A surface crowded with charges poses a hard problem for an antibody: it must displace water from groups that are well solvated, and find enough nonpolar contact to pay for doing so. This site on the acetolactate synthase small subunit of Elizabethkingia sp. JS20170427COW combines helices bearing acidic and basic side chains with a partly hydrophobic N-terminal stretch.

The target sequence is: MFMEKEFTLSIYTENTVGVLGRICAIFTRRKLNIESISAMNSETPGLFRFTIVITSTEDQIYKVAGQLEKQVDITNVNVFNREEIEYKELAIFKVDLSREDNLMDTIKNVDAKIITMGKNFATIEVNGKDDEIDVLRHKFQPGAVVDFVRSGRIAISKKGQHAHIEE

The starting antibody Fv is: VH: EVKLLESGPGLVAPSESLSITCTISGFSHTNLIVSWIRQPPGKGLEWLGVIWTRGNTNFNSLFKSRLSITRDNSKSQVFLEMDSLQTDDTAMYYCAKMSKDRYADYWGQGTSVTVSS VL: EIVMTQSPKFMSTSIGDRVNITCKATQNIYYYFTWYQQKPGQSPQALIFLAVVRATGVPARFTGSGSGTDFTLTINNVKSEDLADYFCLQTFDSTLTFGSGTKLEIK

This is the structural model for those sequences.
Amino acid sequence: MFMEKEFTLSIYTENTVGVLGRICAIFTRRKLNIESISAMNSETPGLFRFTIVITSTEDQIYKVAGQLEKQVDITNVNVFNREEIEYKELAIFKVDLSREDNLMDTIKNVDAKIITMGKNFATIEVNGKDDEIDVLRHKFQPGAVVDFVRSGRIAISKKGQHAHIEE
Amino acid sequence: EVKLLESGPGLVAPSESLSITCTISGFSHTNLIVSWIRQPPGKGLEWLGVIWTRGNTNFNSLFKSRLSITRDNSKSQVFLEMDSLQTDDTAMYYCAKMSKDRYADYWGQGTSVTVSS
Amino acid sequence: EIVMTQSPKFMSTSIGDRVNITCKATQNIYYYFTWYQQKPGQSPQALIFLAVVRATGVPARFTGSGSGTDFTLTINNVKSEDLADYFCLQTFDSTLTFGSGTKLEIK
Repeated sequence: MFMEKEFTLSIYTENTVGVLGRICAIFTRRKLNIESISAMNSETPGLFRFTIVITSTEDQIYKVAGQLEKQVDITNVNVFNREEIEYKELAIFKVDLSREDNLMDTIKNVDAKIITMGKNFATIEVNGKDDEIDVLRHKFQPGAVVDFVRSGRIAISKKGQHAHIEE
Repeated sequence: EVKLLESGPGLVAPSESLSITCTISGFSHTNLIVSWIRQPPGKGLEWLGVIWTRGNTNFNSLFKSRLSITRDNSKSQVFLEMDSLQTDDTAMYYCAKMSKDRYADYWGQGTSVTVSS
Repeated sequence: EIVMTQSPKFMSTSIGDRVNITCKATQNIYYYFTWYQQKPGQSPQALIFLAVVRATGVPARFTGSGSGTDFTLTINNVKSEDLADYFCLQTFDSTLTFGSGTKLEIK
């Protein structure tokens, strides 16, 4: 029985040309669709950190992890479920003020910040978990959200696990 | 408009197998995720299983040994197969589309299946 | 498996009343929770998805609240057409589970 679950992969790599392309090729060959990817210099100098969210069977995700670990420029791969991580994402909403009755009531009790309040539009940043951001998106009046973007997940292990910071 | 329609045999003899077809219109098969749910007469809803866009499946453990769910994207159809039916498998059988907001948002009208000698 | 404990099993109420129906999950399911209404002879229809969002066409007298493990459906100003069975569903896990249902009767 192959149940699909959400997984979060934390991948540390050397900063070499083409490493992202090789990571994506591994997912493409297994016909796995990446739901979210974020990449940034890591806390360890010379290493990049990728955070990838994917829905897959447990069998397939550990095969992917094994294949990733065989790449010479990938130094560490961790696989997590939601209960093993602290996680957030950032979203930005562009709101048509002519279509939103009461912006401040809509974002009440949400960790939100108005970036720009213009005559016709407001731009709002929100940080939260992906389900919380989805709830907020549905609180706006129909047609009020004229654009919205999300950063993708960033995540850190809850347990005593941490990135092995090499000297 | 998204529509789902179940088509099944109506009457099945005990120990025989059941085959139900769900035909979906108004939605692209490339994002289509379908669950099967049944409801015995006068009772609650029982989730049977799901098939994802890629053809991977998951089943309720109570039914896992007897169920198969497959899809034919060229016909926009999803199929439920169940073996070794008994009288307590008598129920209304539904297919339902799963939303990106993670709920069954569109349901078929259901097809009644009676297991009787 | 995530178990959804729904209560009450039966409720008898009068037109104009306010009623609460609850579901409790055996683990954190965040907002991945839906309330369904099933009128006699009909397929279930979504009322509230993401625990708190009304589905299109659902009257404002239906509200959902809660997150995590405890969820409540509130029906304000009950009307005769609210005669139905109500079910909760968790969709956090890829193994989906319904609550056992609540039959709402109108006096």

Numbering is sequential along each chain; antibody residues carry VH or VL, and unprefixed residues belong to the target. All structures and outcomes here are predicted by a model, and none comes from an experiment. Each variant is built on and compared with the baseline, the best design so far.

VL Y31N changes a CDR-L1 tyrosine that lies against D131, E132 and V135 and hydrogen-bonds through its backbone to D131. The variant comes out far behind in the prediction. It cannot be placed reliably on the target. Asparagine retains the backbone groups, so the likelier cost is the loss of the broad ring covering this helix.

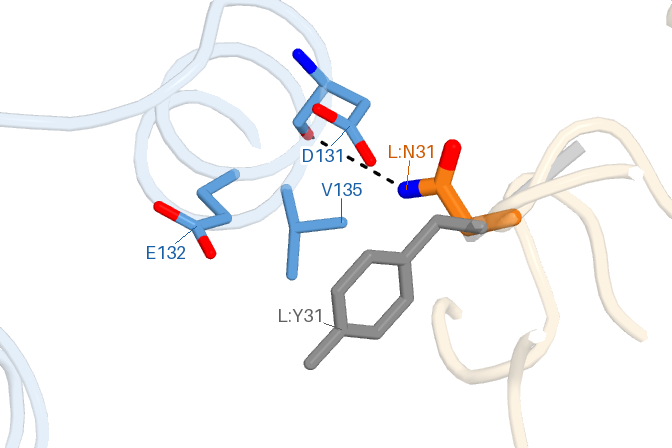
VL Y31N near D131, E132 and V135, with the old side chain gray, the new one orange and target residues blue. Only one of the repeated predictions is pictured each time, with dashes for its possible hydrogen bonds; only those that persist from model to model count as bonds in the text.

VH R54N + VL T95P alters a CDR-H2 arginine that grazes K31, L32 and N33, and a CDR-L3 threonine that just reaches M3. The pair is superior by the score and becomes the baseline. VL P95 now packs against M3 and VH N54 only brushes K31, while VH N56 loses its hydrogen bond to E4 and VH N58 leaves M3. Either proline's nonpolar ring or the removal of positive charge near K31 could explain the gain.

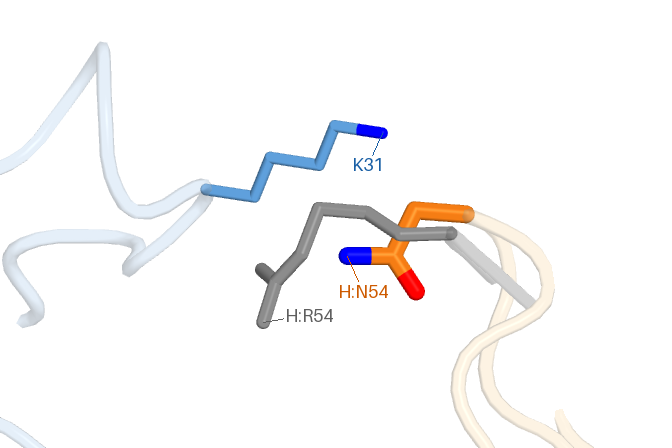
VH R54N beside K31, with the old binder laid onto the new pose.

VL Y30G removes a CDR-L1 side chain that rests on R82. This swap is expected to reduce affinity. The glycine merely skims D131, and VL Y32 trades its hydrogen bond to R82 for one to the D131 backbone. Aromatic rings pack well against arginine's flat guanidinium group, and that support is probably missed.

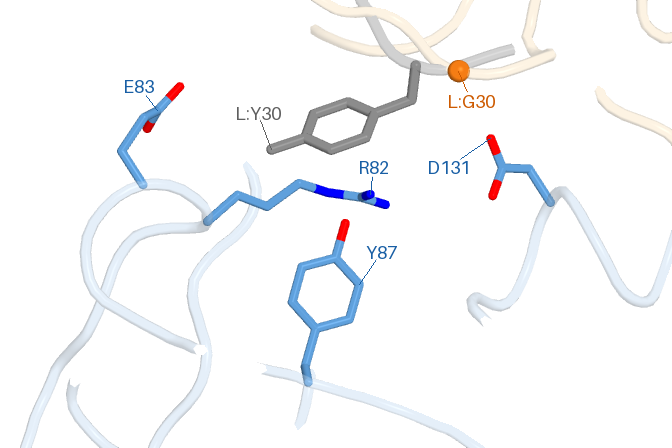
VL Y30G with R82, E83, Y87 and D131.

VH D101Q + VL Y30E replaces the same tyrosine on R82, along with a CDR-H3 aspartate that forms a salt bridge with R137 and both packs against and hydrogen-bonds to H138. By the score, the variant is far inferior. With no dependable pose, the cause is uncertain: neutralizing the aspartate may hurt, as may placing a glutamate near the acidic E83 and D131.

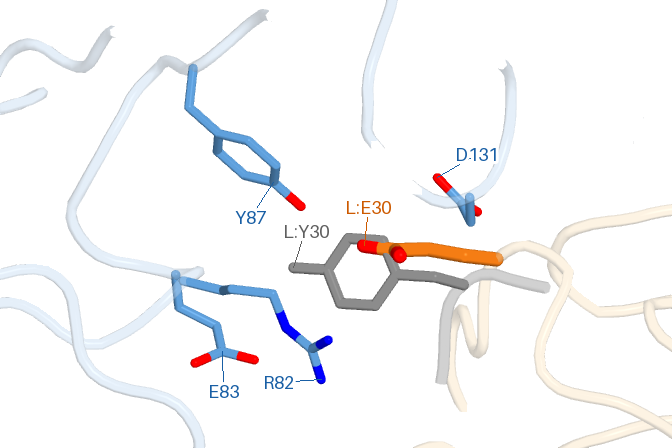
VL Y30E with R82, E83, Y87 and D131.

VL Y32R + VL P95R puts arginine in place of a tyrosine that hydrogen-bonds to R82 and contacts R82 and D131, and of the proline on M3. It comes out behind in the prediction. Yet VL R32 makes salt bridges with D130 and D134, and VL R95 still meets M3. The new ion pairs may not repay the cost of shedding water and giving up the ring against R82.

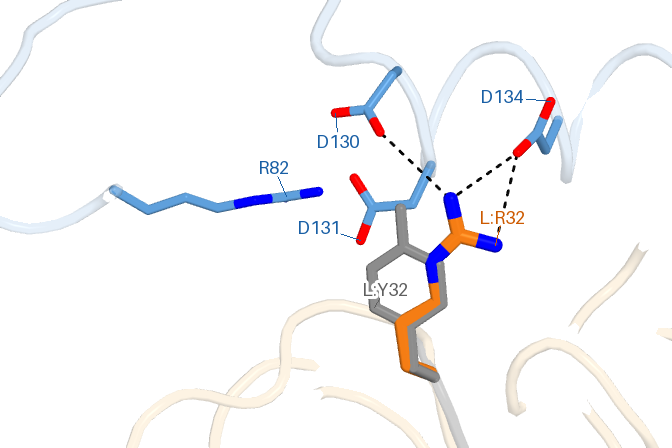
VL Y32R among R82, D130, D131 and D134.

VH W52P + VL Y32F exchanges a CDR-H2 tryptophan that scarcely reaches E4 and removes the hydroxyl from the tyrosine bonded to R82. The prediction puts this variant ahead, and both swaps carry forward. VL F32 still packs against R82 and D131, VH P52 has no stable contact, and VL P95 loses its packing with M3. The hydroxyl thus seems dispensable, although the contacts do not explain the gain or show which swap supplies it.

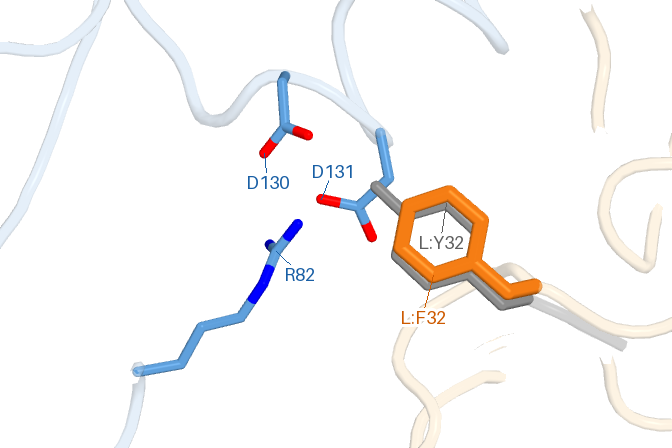
VL Y32F with R82, D130 and D131.

VL Y30N replaces a tyrosine that now hydrogen-bonds to E83 as well as leaning on R82. The result is inferior by the score. Asparagine finds a hydrogen bond to Y87 and touches D131, and VH P52 and VH N58 settle against M3, but these additions apparently fail to make up for the ring on R82.

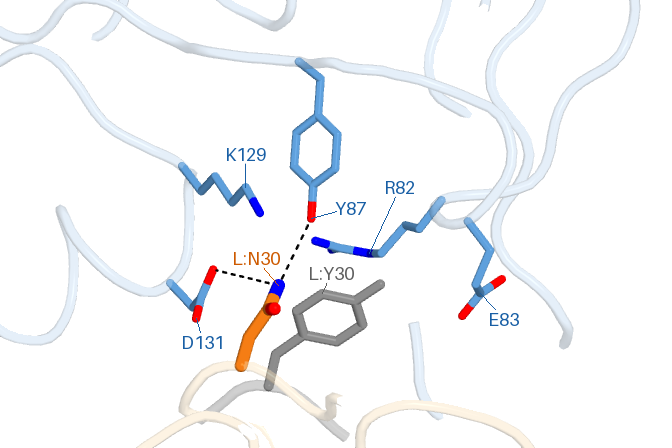
VL Y30N with R82, E83, Y87, K129 and D131.

VL D93T changes a CDR-L3 aspartate in glancing contact with E4, K5 and E6. The swap is expected to enhance affinity and joins the baseline. Threonine hydrogen-bonds to the E4 backbone, and VH N58 regains its packing with M3. A neutral hydrogen-bond donor plausibly suits this glutamate-rich stretch better than another negative charge.

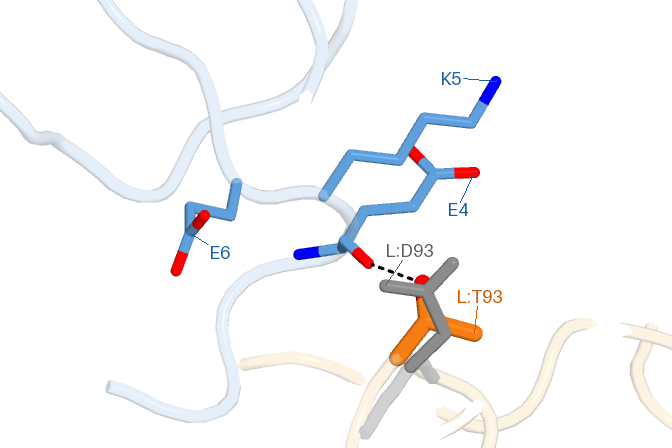
VL D93T beside E4, K5 and E6.

VH T57G + VL L96E involves a threonine at the edge of M3 and a leucine that sits against F2. The variant falls behind in the prediction. Neither new residue holds a contact. VH I33 loses F2 as VH S61 picks it up, and VH N58 moves from F2 and M3 to E4. A carboxylate is probably a poor partner for the phenyl ring, though glycine may also loosen CDR-H2.

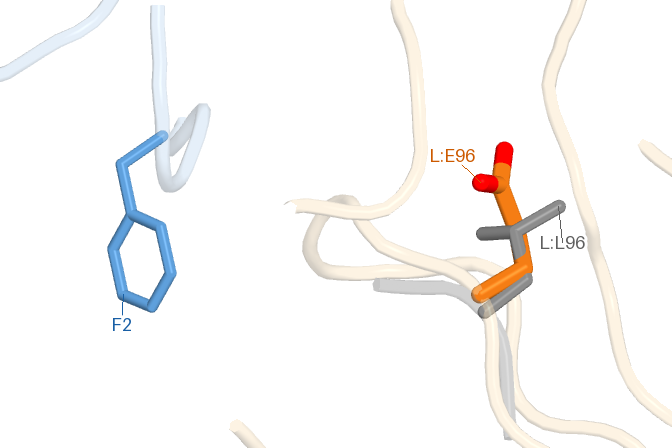
VL L96E with F2.

VL V52D puts an acid where a CDR-L2 valine meets V135. It is expected to reduce affinity sharply. The antibody adopts a different pose, with the aspartate forming a salt bridge to K119. Charge likely disfavors the original nonpolar contact on an acidic helix, so a new salt bridge needs to be judged together with the pose that produces it.

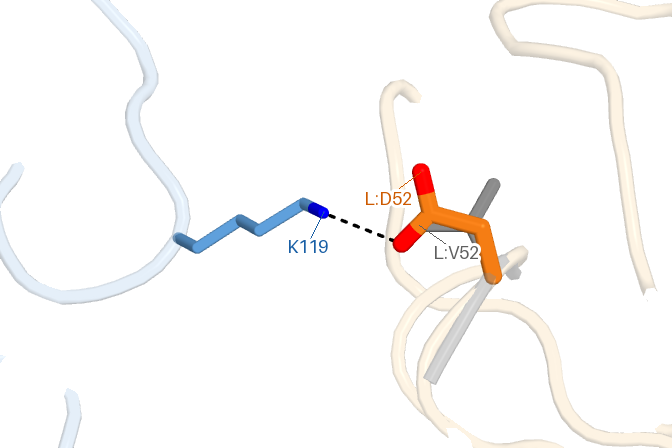
VL V52D and K119, with the old binder laid onto the new pose.

VH M98W + VH R102I changes CDR-H3, where the methionine contacts F2 and the arginine lies against M1 and F2, close to the like-charged R82. This variant is far inferior by the score. Tryptophan finds no lasting contact and isoleucine only grazes H138; VH D101 also lets go of H138, and VL S94 loses its backbone hydrogen bond with E4. Any relief of charge repulsion seems outweighed by the lost contacts.

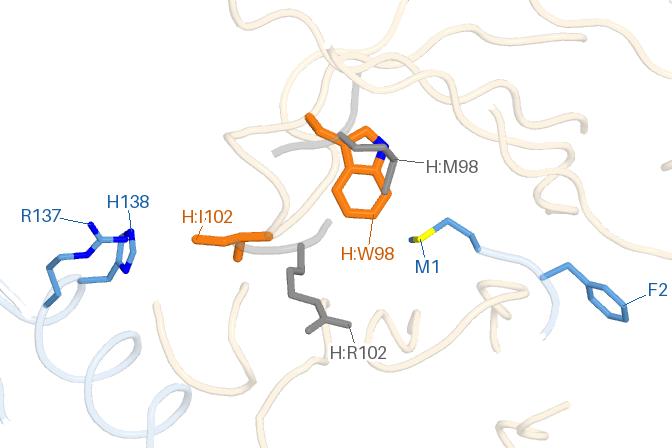
VH M98W + VH R102I with M1, F2, R137 and H138.

VL F92V shrinks a CDR-L3 side chain that rests against R82. It comes out behind in the prediction. Valine makes no steady contact, and although VH R102 gains a salt bridge with E6, the missing aromatic surface on R82 probably matters more.

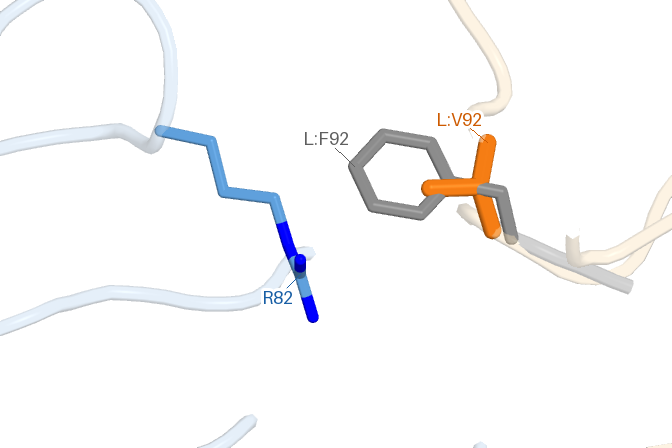
VL F92V with R82.

VL Y30G, made on the present baseline, strips away the side chain that covers R82 and hydrogen-bonds to E83. The variant lands far behind in the prediction. Glycine only brushes D131, VH I33 leaves F2, and VH N58 shifts its hydrogen bond from the backbone of F2 to that of M3. The larger penalty this time may reflect a baseline with more to lose.

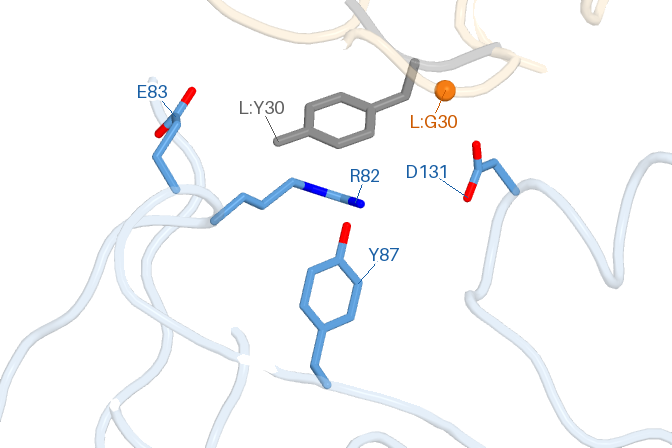
VL Y30G alongside R82, E83, Y87 and D131.

VL F92Y + VL T93D adds a hydroxyl to a ring on R82 and restores aspartate where threonine bonds to the E4 backbone. The pair is expected to reduce affinity. Tyrosine keeps the R82 contact, but aspartate only skims E4 and K5, and VH N58 loses its bond to the F2 backbone. The earlier single swap at VL 93 makes aspartate the likelier cause, without clearing the tyrosine.

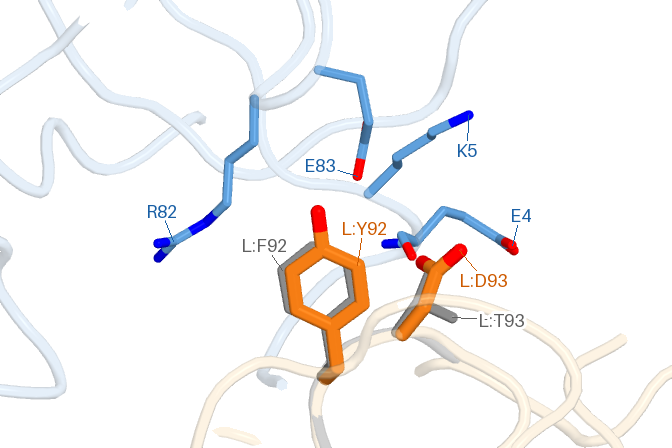
VL F92Y + VL T93D with E4, K5, R82 and E83.

VH D101S + VL L50I shortens the aspartate that touches and hydrogen-bonds to H138, and reshapes a leucine lying on D134 and V135. By the score it is greatly inferior. No trustworthy pose emerges. Serine may be unable to hold H138, or isoleucine's branch near the backbone may fit the helix poorly.

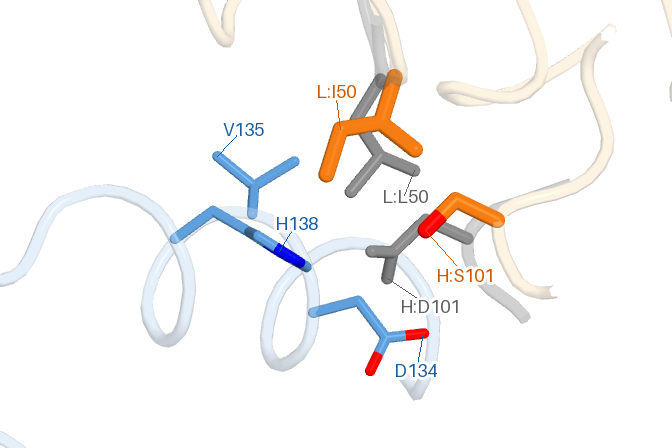
VH D101S + VL L50I with D134, V135 and H138.

VH N56W + VH S99M enlarges an asparagine that contacts M3 and bonds to the K31 backbone, and a serine that just reaches M1 and F2. The prediction places it behind the baseline. Tryptophan packs against K31 and L32, while methionine has no stable partner. VH D101 loses packing with H138, VH R102 leaves M1, and VL T93 loses its bond to E4, suggesting that added bulk displaces contacts elsewhere.

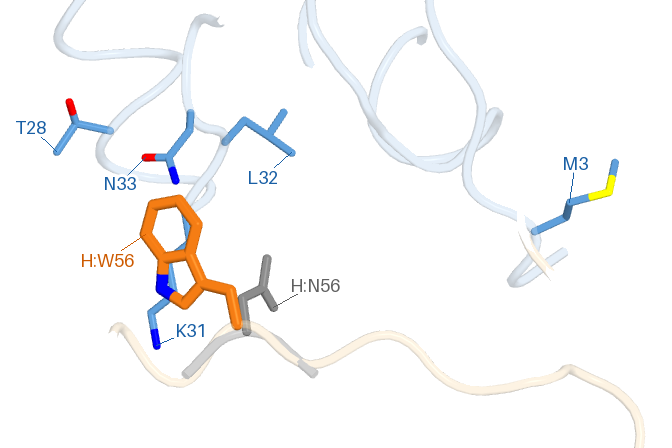
VH N56W with M3, T28, K31, L32 and N33.

VH R102G + VL Y30T removes the arginine lying on M1 and F2 near R82, and replaces the tyrosine that engages R82 and E83. Affinity is expected to drop steeply. The model cannot settle on a pose, perhaps because large side chains vanish from both the N-terminal patch and R82 at once.

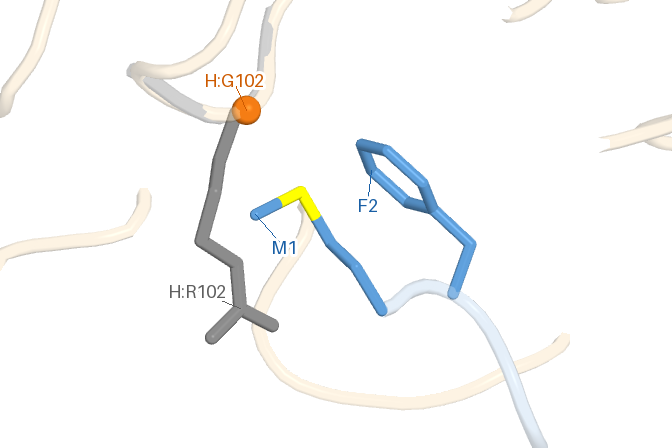
VH R102G with M1 and F2, the variant laid onto the earlier design's pose.

The best design carries VH W52P + VH R54N + VL Y32F + VL D93T + VL T95P. It comes out far ahead of the start in the prediction, with a confidently modelled interface.

Its sequence is: VH: EVKLLESGPGLVAPSESLSITCTISGFSHTNLIVSWIRQPPGKGLEWLGVIPTNGNTNFNSLFKSRLSITRDNSKSQVFLEMDSLQTDDTAMYYCAKMSKDRYADYWGQGTSVTVSS VL: EIVMTQSPKFMSTSIGDRVNITCKATQNIYYFFTWYQQKPGQSPQALIFLAVVRATGVPARFTGSGSGTDFTLTINNVKSEDLADYFCLQTFTSPLTFGSGTKLEIK

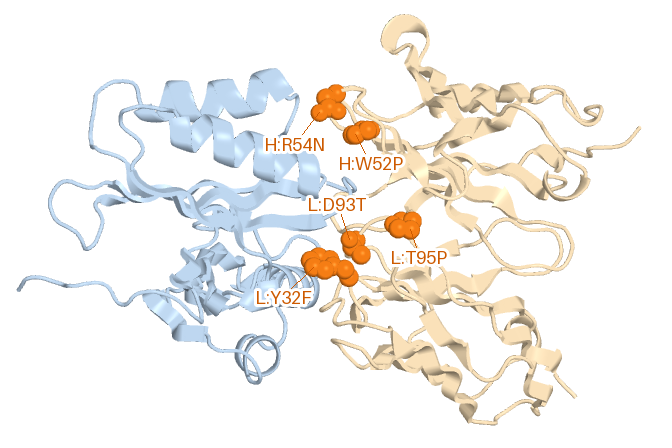
The final complex, with the target pale blue, the binder pale orange and side chains that differ from the start as orange spheres.

The predictions favor aromatic rings around R82, at VL Y30, VL F32 and VL F92, and another at VL Y31 across D131, E132 and V135. Along that helix, they favor nonpolar side chains at VL L50 and VL V52, with VL F49, VL V53 and VH D101 meeting H138. At the N terminus, VH I33, VH M98, VL L96 and the long VH R102 pack around F2, while the neutral polar VH N58, VL T93 and VL S94 hydrogen-bond to the target backbone. Single swaps support the preferences at VL 30, 31, 52, 92 and 93; the rest depend on paired swaps or modelled contacts. The predictions disfavor shrinking the rings on R82 and D131, placing acids beside V135, F2 or E4, and adding bulk near the N terminus, and a new salt bridge appears to be a poor trade for lost packing.